Designing a minibinder against a virion structural protein

The site on this virion structural protein poses a mixed chemical problem. A binder has to cover a loop rich in hydrophobic residues, satisfy the backbone hydrogen bonds of a strand edge, and accommodate charged side chains next to both.

Target sequence: MSFTFTAPRKDPAATLDYEMDWSAVLSDGETITAQAVTCPDDDITISSVAQASGIVRWRVAGGTSGSSYPITVEITTSAGQVDQRTVSIPVRDR

Starting binder sequence: GLSREERLEIFMRKLEAYTEAYLEGEDVEELRRALVESFKSEEDQEAVMEFLREARELEEESLKGLKKGRVYIPLNKAFERKFNDLLARLLR

The two are predicted to dock like this:
């Protein structure tokens, strides 16, 4: 089981950019060749998904106050490995 | 009592609540105590206390850009190994 990172609270009206830095878990010379960023709930919008230099970036808008949203970041690497981590985004007013 | 799966679920919910409260600057002492008391031995309780101290360093990285609308999440192999060790202590 991998650690689920808990992100700072997001206001429902905010749009926030997220960066997950994989560089410390990749081997020397290993790069990200594909990525997917997903959430099972439609209340939030994930956009602007990109990756460069061992960092996966995405943008989150929306969400219902009182809920927490699991964001799964999956990567494929130049070594052919597939791996994933989860970020929990609590959405709260104020 | 509780099954291993139930103990894990309860611990993870407490950990999420603790982290959210910490990042908001709220009083976390009751939540910290609840996390520590999920473990029975003094040695395991010290392990979770050390884990929480180290987690705060990573959590504070996420706060650095937040006023500019950015959340940074540094993955850390050593921290992940300590988390897995903590779960092994919880479930044994």
């Amino acid at each position: 089981m991998s650690f689920t990172f808990t992100a700072p609270r997001k206001d429902p009206a905010a749009t926030l950019d997220y960066e997950m830095d994989w560089s410390a878990v990749l081997s020397d010379g290993e790069t990200i060749t594909a990525q997917a960023v997903t959430c099972p709930d439609d209340d939030i919008t994930i956009s602007s998904v990109a990756q460069a230099s061992g960092i996966v970036r995405w943008r989150v808008a929306g969400g219902t106050s009182g809920s927490s949203y699991p964001i799964t970041v999956e990567i494929t690497t130049s070594a052919g490995q597939v791996d994933q981590r989860t970020v929990s985004i609590p959405v709260r007013d104020r | 009592g509780l099954s291993r799966e139930e103990r894990l679920e309860i611990f993870m919910r407490k950990l999420e609540a603790y982290t959210e409260a910490y990042l908001e600057g709220e009083d976390v002492e009751e939540l910290r105590r609840a996390l520590v008391e999920s473990f029975k031995s003094e040695e395991d309780q010290e392990a979770v206390m050390e884990f929480l101290r180290e987690a705060r360093e990573l959590e504070e990285e996420s706060l650095k850009g937040l006023k500019k609308g950015r959340v940074y999440i540094p993955l850390n192999k050593a921290f992940e190994r300590k988390f897995n060790d903590l779960l092994a202590r919880l479930l044994r």

The 92-residue binder lays its first, third and fourth helices along the target's N-terminal loop, from M1 to R9, and pairs a short strand with target D17 to D21. Every structure and outcome here comes from prediction, and no binding has been measured. Each design is built on the current lead, initially the starting binder, and compared with it. Swaps always refer to binder residues.

1. L23H/E80I alters a first-helix leucine resting on target P8 and a fourth-helix glutamate that forms a salt bridge with target R85. The pair is predicted to be severely damaging. H23 still meets target P8 and adds A7, but I80 only grazes target V25 and R85. The lost charge pair is a plausible cause, though the more polar histidine may contribute.

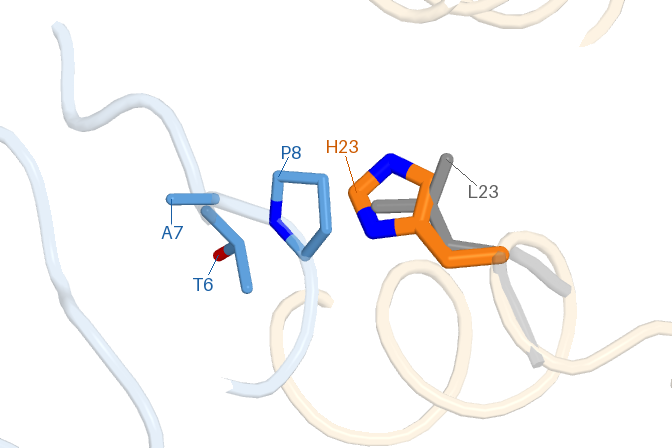
L23H near target T6, A7 and P8, with the old side chain gray, the new one orange and target residues blue. Dashes in these pictures mark polar contacts in a single prediction; only those that persist from model to model count as bonds in the text.

2. E20D/E24R changes first-helix glutamates: E20 touches target P90 and pairs with R9 and R92, while E24 lies against R9. The design ranks far lower. The shorter D20 keeps only its salt bridge to target R9, and R24 brings a positive charge beside that arginine. Reduced reach and repulsion could both be responsible.

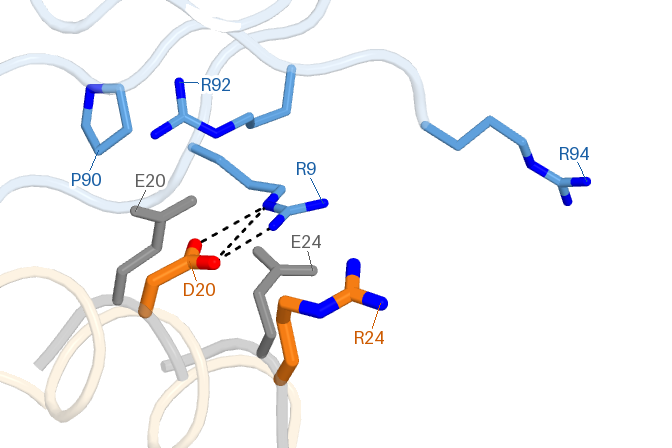
E20D/E24R with target R9, P90, R92 and R94.

3. L75V shortens the loop residue after the binder's strand, which nestles among target M20, W22, V25 and R85. The swap is predicted to be tolerated, and the lead stays as it is. V75 keeps those neighbors and the backbone hydrogen bond to target D21, suggesting that a smaller branched hydrocarbon fills this pocket adequately.

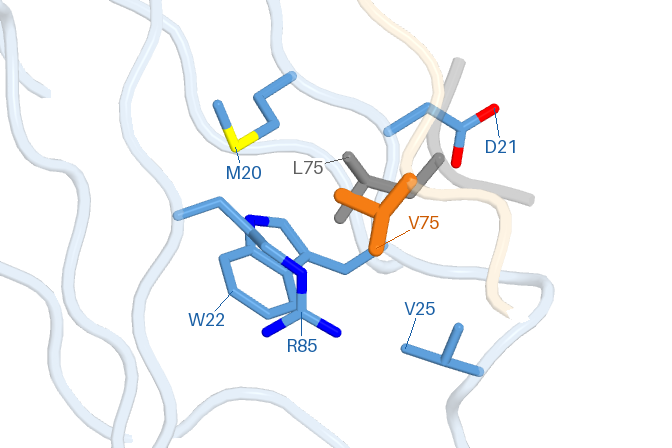
L75V among target M20, D21, W22, V25 and R85.

4. T19S/F83I trims a first-helix threonine touching target T6 and a fourth-helix phenylalanine covering target S2 and F3. This design comes out behind in the prediction. S19 retains its contact, whereas I83 reaches only target F3, and binder F51 loses touch with that ring. Thinner aromatic packing is a likely explanation, but neither swap is isolated.

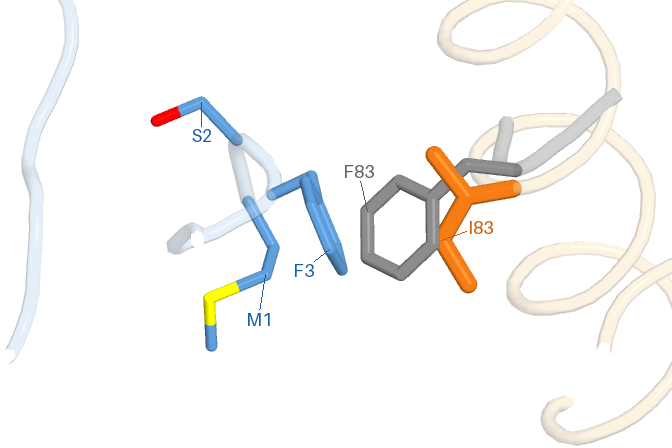
F83I beside target M1, S2 and F3.

5. L15A cuts back a first-helix leucine that only brushes target F3. It is expected to reduce affinity. A15 makes no lasting target contact, and binder L8 comes away from target M1. The leucine may support the surrounding packing more than its slight direct contact suggests.

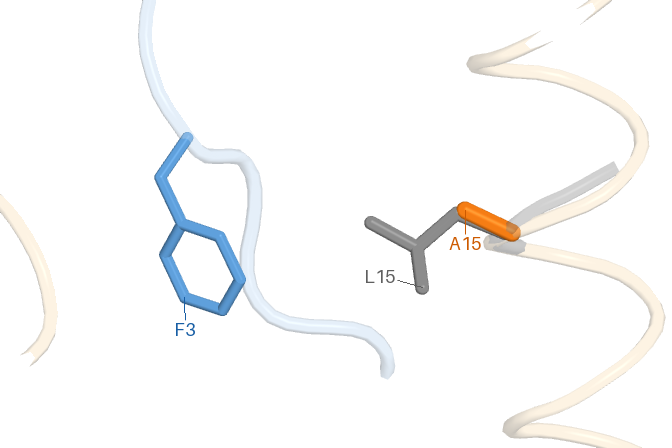
L15A near target F3.

6. F83I/L87Y changes the fourth helix where F83 covers target S2 and F3 and L87 meets target M1. The combination ranks lower. I83 again loses target S2, and Y87 merely skims target M1 and F3. Both designs containing F83I fall behind, which casts suspicion on that swap without proving the case.

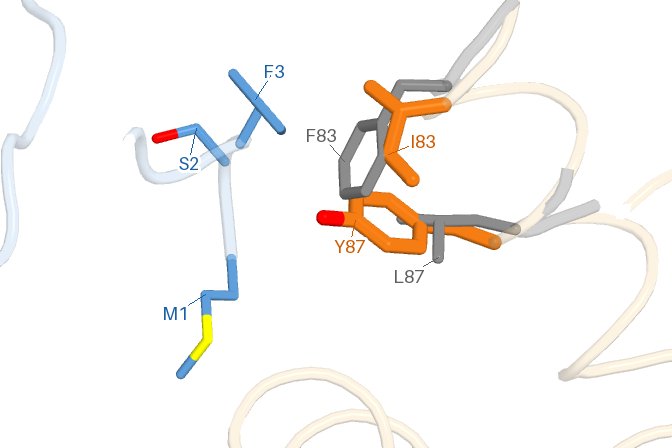
F83I/L87Y with target M1, S2 and F3.

7. L75K/E80D replaces the leucine in the target's M20/W22/V25 pocket and the glutamate paired with target R85. A large drop in affinity is expected. K75 leaves the pocket, just grazing target A24 and V25, while D80 keeps the salt bridge and gains a hydrogen bond to the target F3 backbone. The cost of burying a charge probably drives the lysine out.

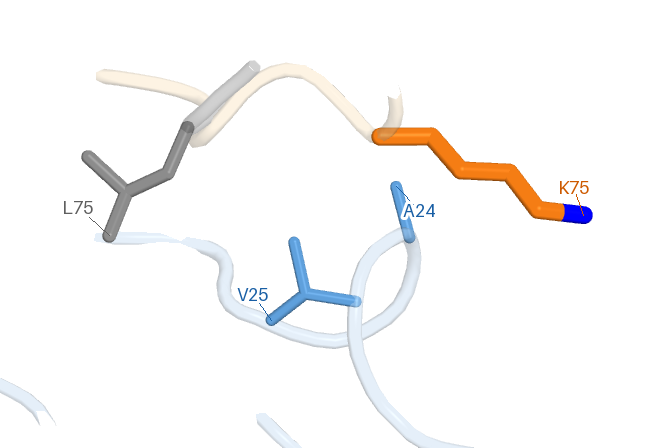
L75K near target A24 and V25, with the old binder laid onto the new pose.

8. I73P alters a strand residue that contacts target F5, M20, W58 and V87 and forms backbone hydrogen bonds with target E19 and D21. In the prediction it falls far behind. P73 retains only target F5. Proline has no amide hydrogen to donate and fits poorly in a strand, so it likely disrupts pairing and hydrophobic packing together.

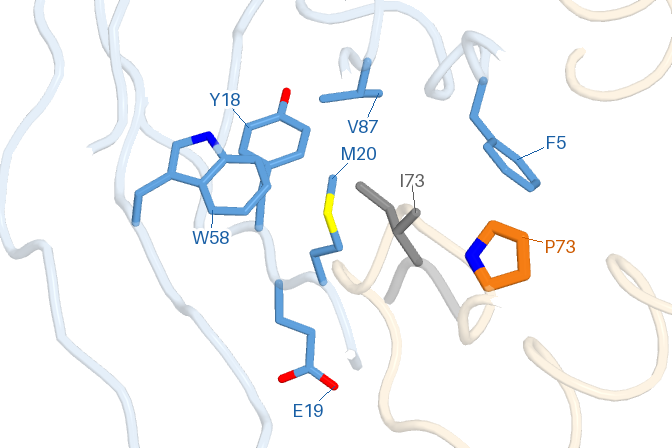
I73P with target F5, Y18, E19, M20, W58 and V87.

9. G69A adds a methyl group just before the binder's strand, where glycine makes a backbone hydrogen bond to target D17. The swap is predicted to be highly damaging. That bond survives, but binder S62 and L63 lose target P8, and binder L66 loses target L16. The turn may need a backbone shape that glycine adopts more easily than alanine.

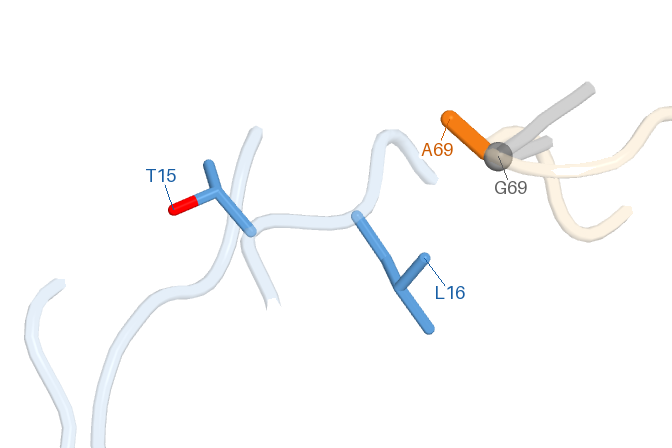
G69A near target T15 and L16.

10. L75W/N84K changes the pocket leucine and a fourth-helix asparagine in faint contact with target M1. The design ranks much lower. K84 remains marginal, while W75 touches target V25 and R85 but no longer M20 or W22. Tryptophan seems too bulky to sit where leucine does, though the lysine's share is unknown.

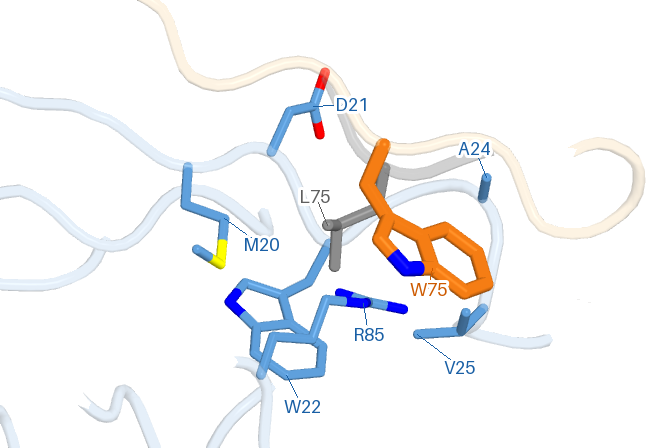
L75W with target M20, D21, W22, A24, V25 and R85.

11. Y72N replaces a strand tyrosine that leans on target D21 and hydrogen-bonds to it. The design ranks about level with the current lead and is not adopted. N72 has only a glancing contact with target E19, and binder I73 and L75 lose their backbone bonds to target D21. This end of the strand pairing appears dispensable.

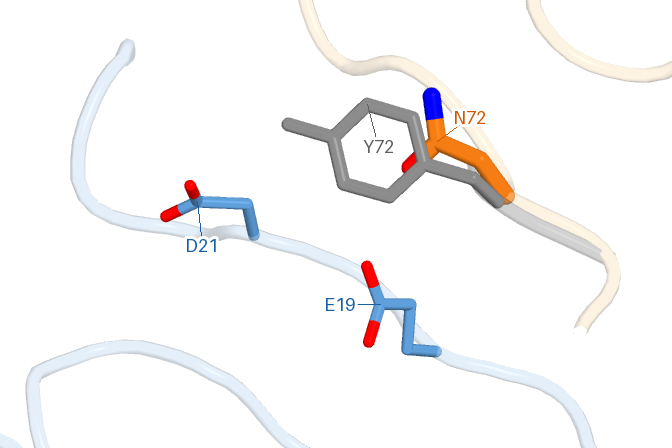
Y72N beside target E19 and D21.

12. N76I/L87M changes a loop asparagine that brushes target V25 and the leucine against target M1. Affinity is expected to fall sharply. M87 keeps its contact and I76 has no steady one, while binder L75 loses target M20. Asparagine might help shape the loop leading into the fourth helix, but the contacts do not readily explain so large an effect.

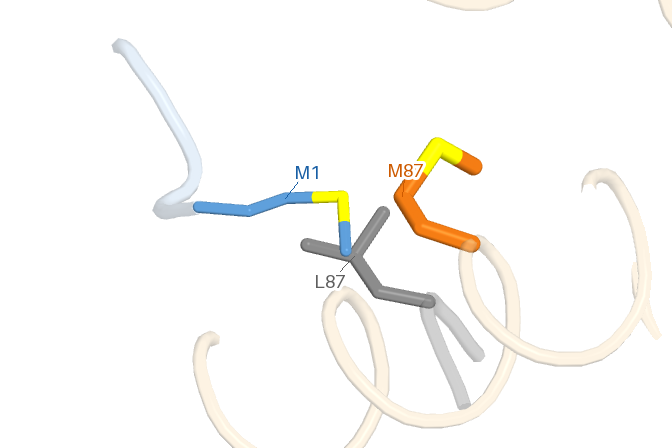
L87M beside target M1.

13. R70H/L87F replaces a strand arginine salt-bridged to target E19, along with the leucine against target M1. The pair is predicted to be damaging. F87 still meets target M1, but H70 hardly reaches target D17 and E19. Histidine is shorter and mostly uncharged, so the missing salt bridge is a reasonable suspect, although phenylalanine may also matter.

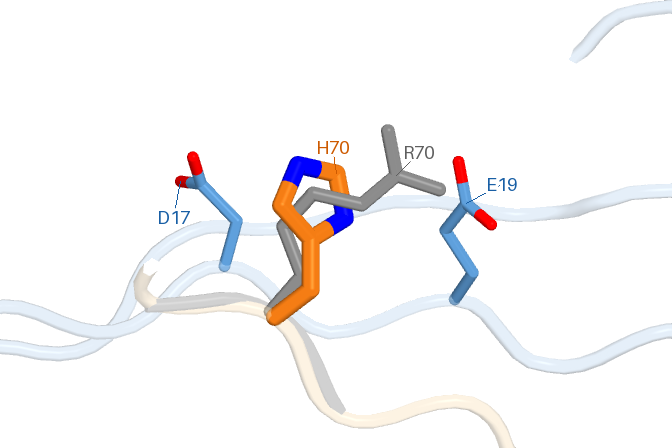
R70H near target D17 and E19.

14. L75E/E80R puts an acid in place of the pocket leucine and reverses the charge that pairs with target R85. It comes out far behind in the prediction. E75 leaves the hydrophobic pocket for target D21 and A24, and R80 touches target F3 while sitting near the like-charged R85. Both changes look chemically unfavorable.

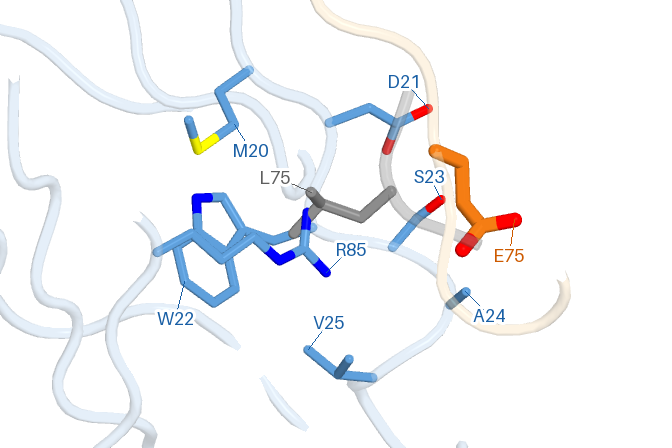
L75E with target M20, D21, W22, S23, A24, V25 and R85.

15. E24D/L75A shortens both the glutamate against target R9 and the pocket leucine. The result ranks far lower. D24 forms salt bridges with target R9 and R94, but A75 keeps only target W22 and the backbone bond to D21. Given the valine result, alanine may be too small for the pocket, though the aspartate cannot be cleared.

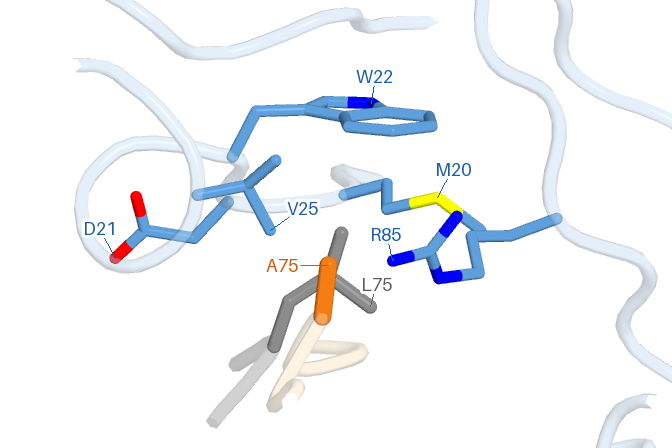
L75A among target M20, D21, W22, V25 and R85.

16. A55Y enlarges a third-helix alanine that has no steady contact with the target. The swap is predicted to be advantageous, and this design becomes the current lead. Y55 lies against target F3 and F5 and hydrogen-bonds to the target T6 backbone. Tyrosine seems well suited here, offering a ring to the phenylalanines and a hydroxyl to the main chain. Meanwhile, target R9 trades its salt bridges with binder E20 and E26 for one with E24.

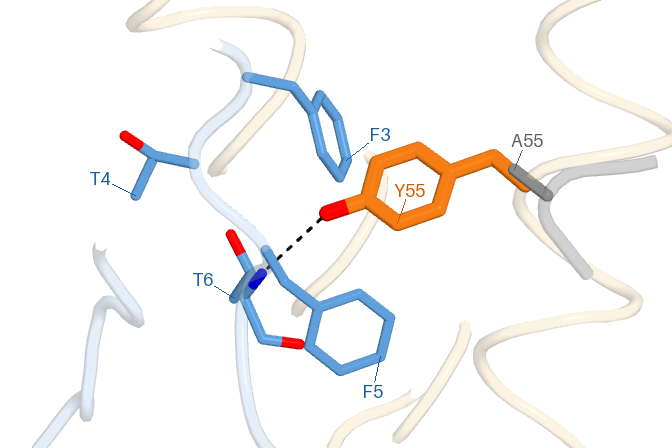
A55Y with target F3, T4, F5 and T6.

17. E30G, on the lead carrying Y55, removes a second-helix side chain with no lasting target contact. It is predicted to be tolerated, with no clear gain, and is not carried forward. G30 also stays clear of the target, which probably explains the indifference.

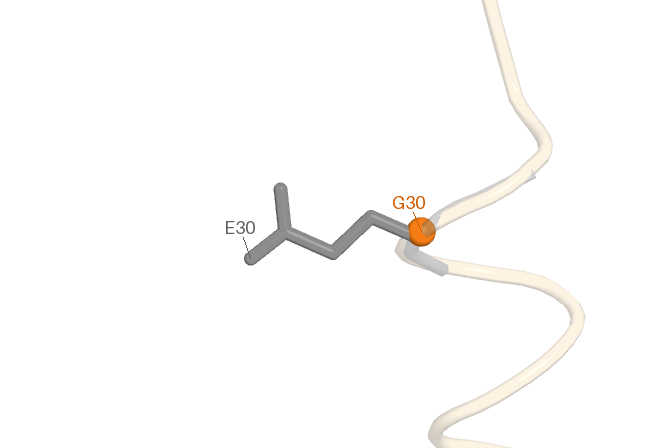
E30G, with no target residue close enough to be drawn.

18. P74K replaces the proline just after the binder's strand, which touches target F5 in the current lead. The swap is expected to reduce affinity. K74 gains a salt bridge to target D21 and a hydrogen bond to target S23, but leaves F5, and binder Y55 loses target F5 and its bond to T6. The new polar contacts apparently fail to repay the lost packing and loop rigidity.

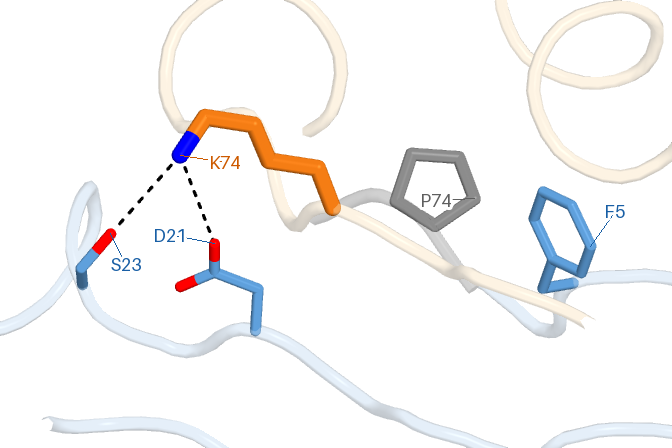
P74K with target F5, D21 and S23.

19. T19A/L66Y changes the threonine against target T6 and a third-helix leucine against target P8. The design comes out ahead in the prediction and becomes the current lead. A19 keeps target T6, while Y66 only grazes target L16. These contacts do not explain the gain. Alanine's preference for helices might help, but neither swap is tested alone.

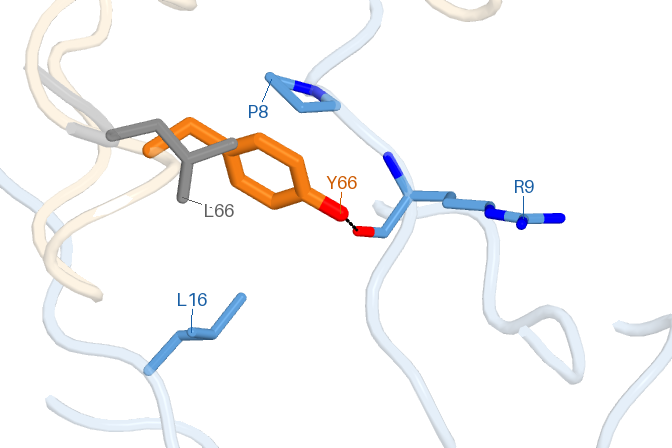
L66Y near target P8, R9 and L16.

The best design overall carries T19A/A55Y/L66Y. It ranks higher than the starting binder, and its interface is predicted with confidence.

Final binder sequence: GLSREERLEIFMRKLEAYAEAYLEGEDVEELRRALVESFKSEEDQEAVMEFLREYRELEEESLKGYKKGRVYIPLNKAFERKFNDLLARLLR

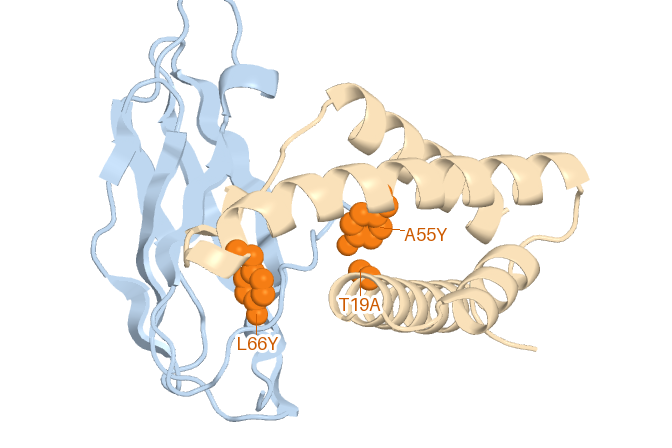
The final complex, with the target pale blue, the binder pale orange and side chains that differ from the start as orange spheres.

For this target, the predictions favor close hydrophobic coverage of the N-terminal loop. Tyrosine at binder position 55, against target F3 and F5, is the one gain traceable to a single swap. Binder L15 and P74 are worth keeping, as is probably F83. A19 and Y66 are supported only as a pair.

Along the target's strand edge, the predictions favor binder G69 in the turn and I73 for its packing and backbone pairing, whereas position 72 accepts asparagine in place of tyrosine. Position 75 appears to need a medium-sized hydrophobic side chain, leucine or valine. Designs with a charged, tiny or bulky residue there all rank far lower, although each carries a second swap.

Around this core, the favored designs keep complementary charges: binder E20 and E24 near target R92 and R9, binder E80 against target R85, and, less certainly, binder R70 near target E19. This evidence also comes from paired swaps. The predictions argue against positive charges beside the target's arginines, proline at binder position 73, and polar contacts gained at the expense of hydrophobic packing.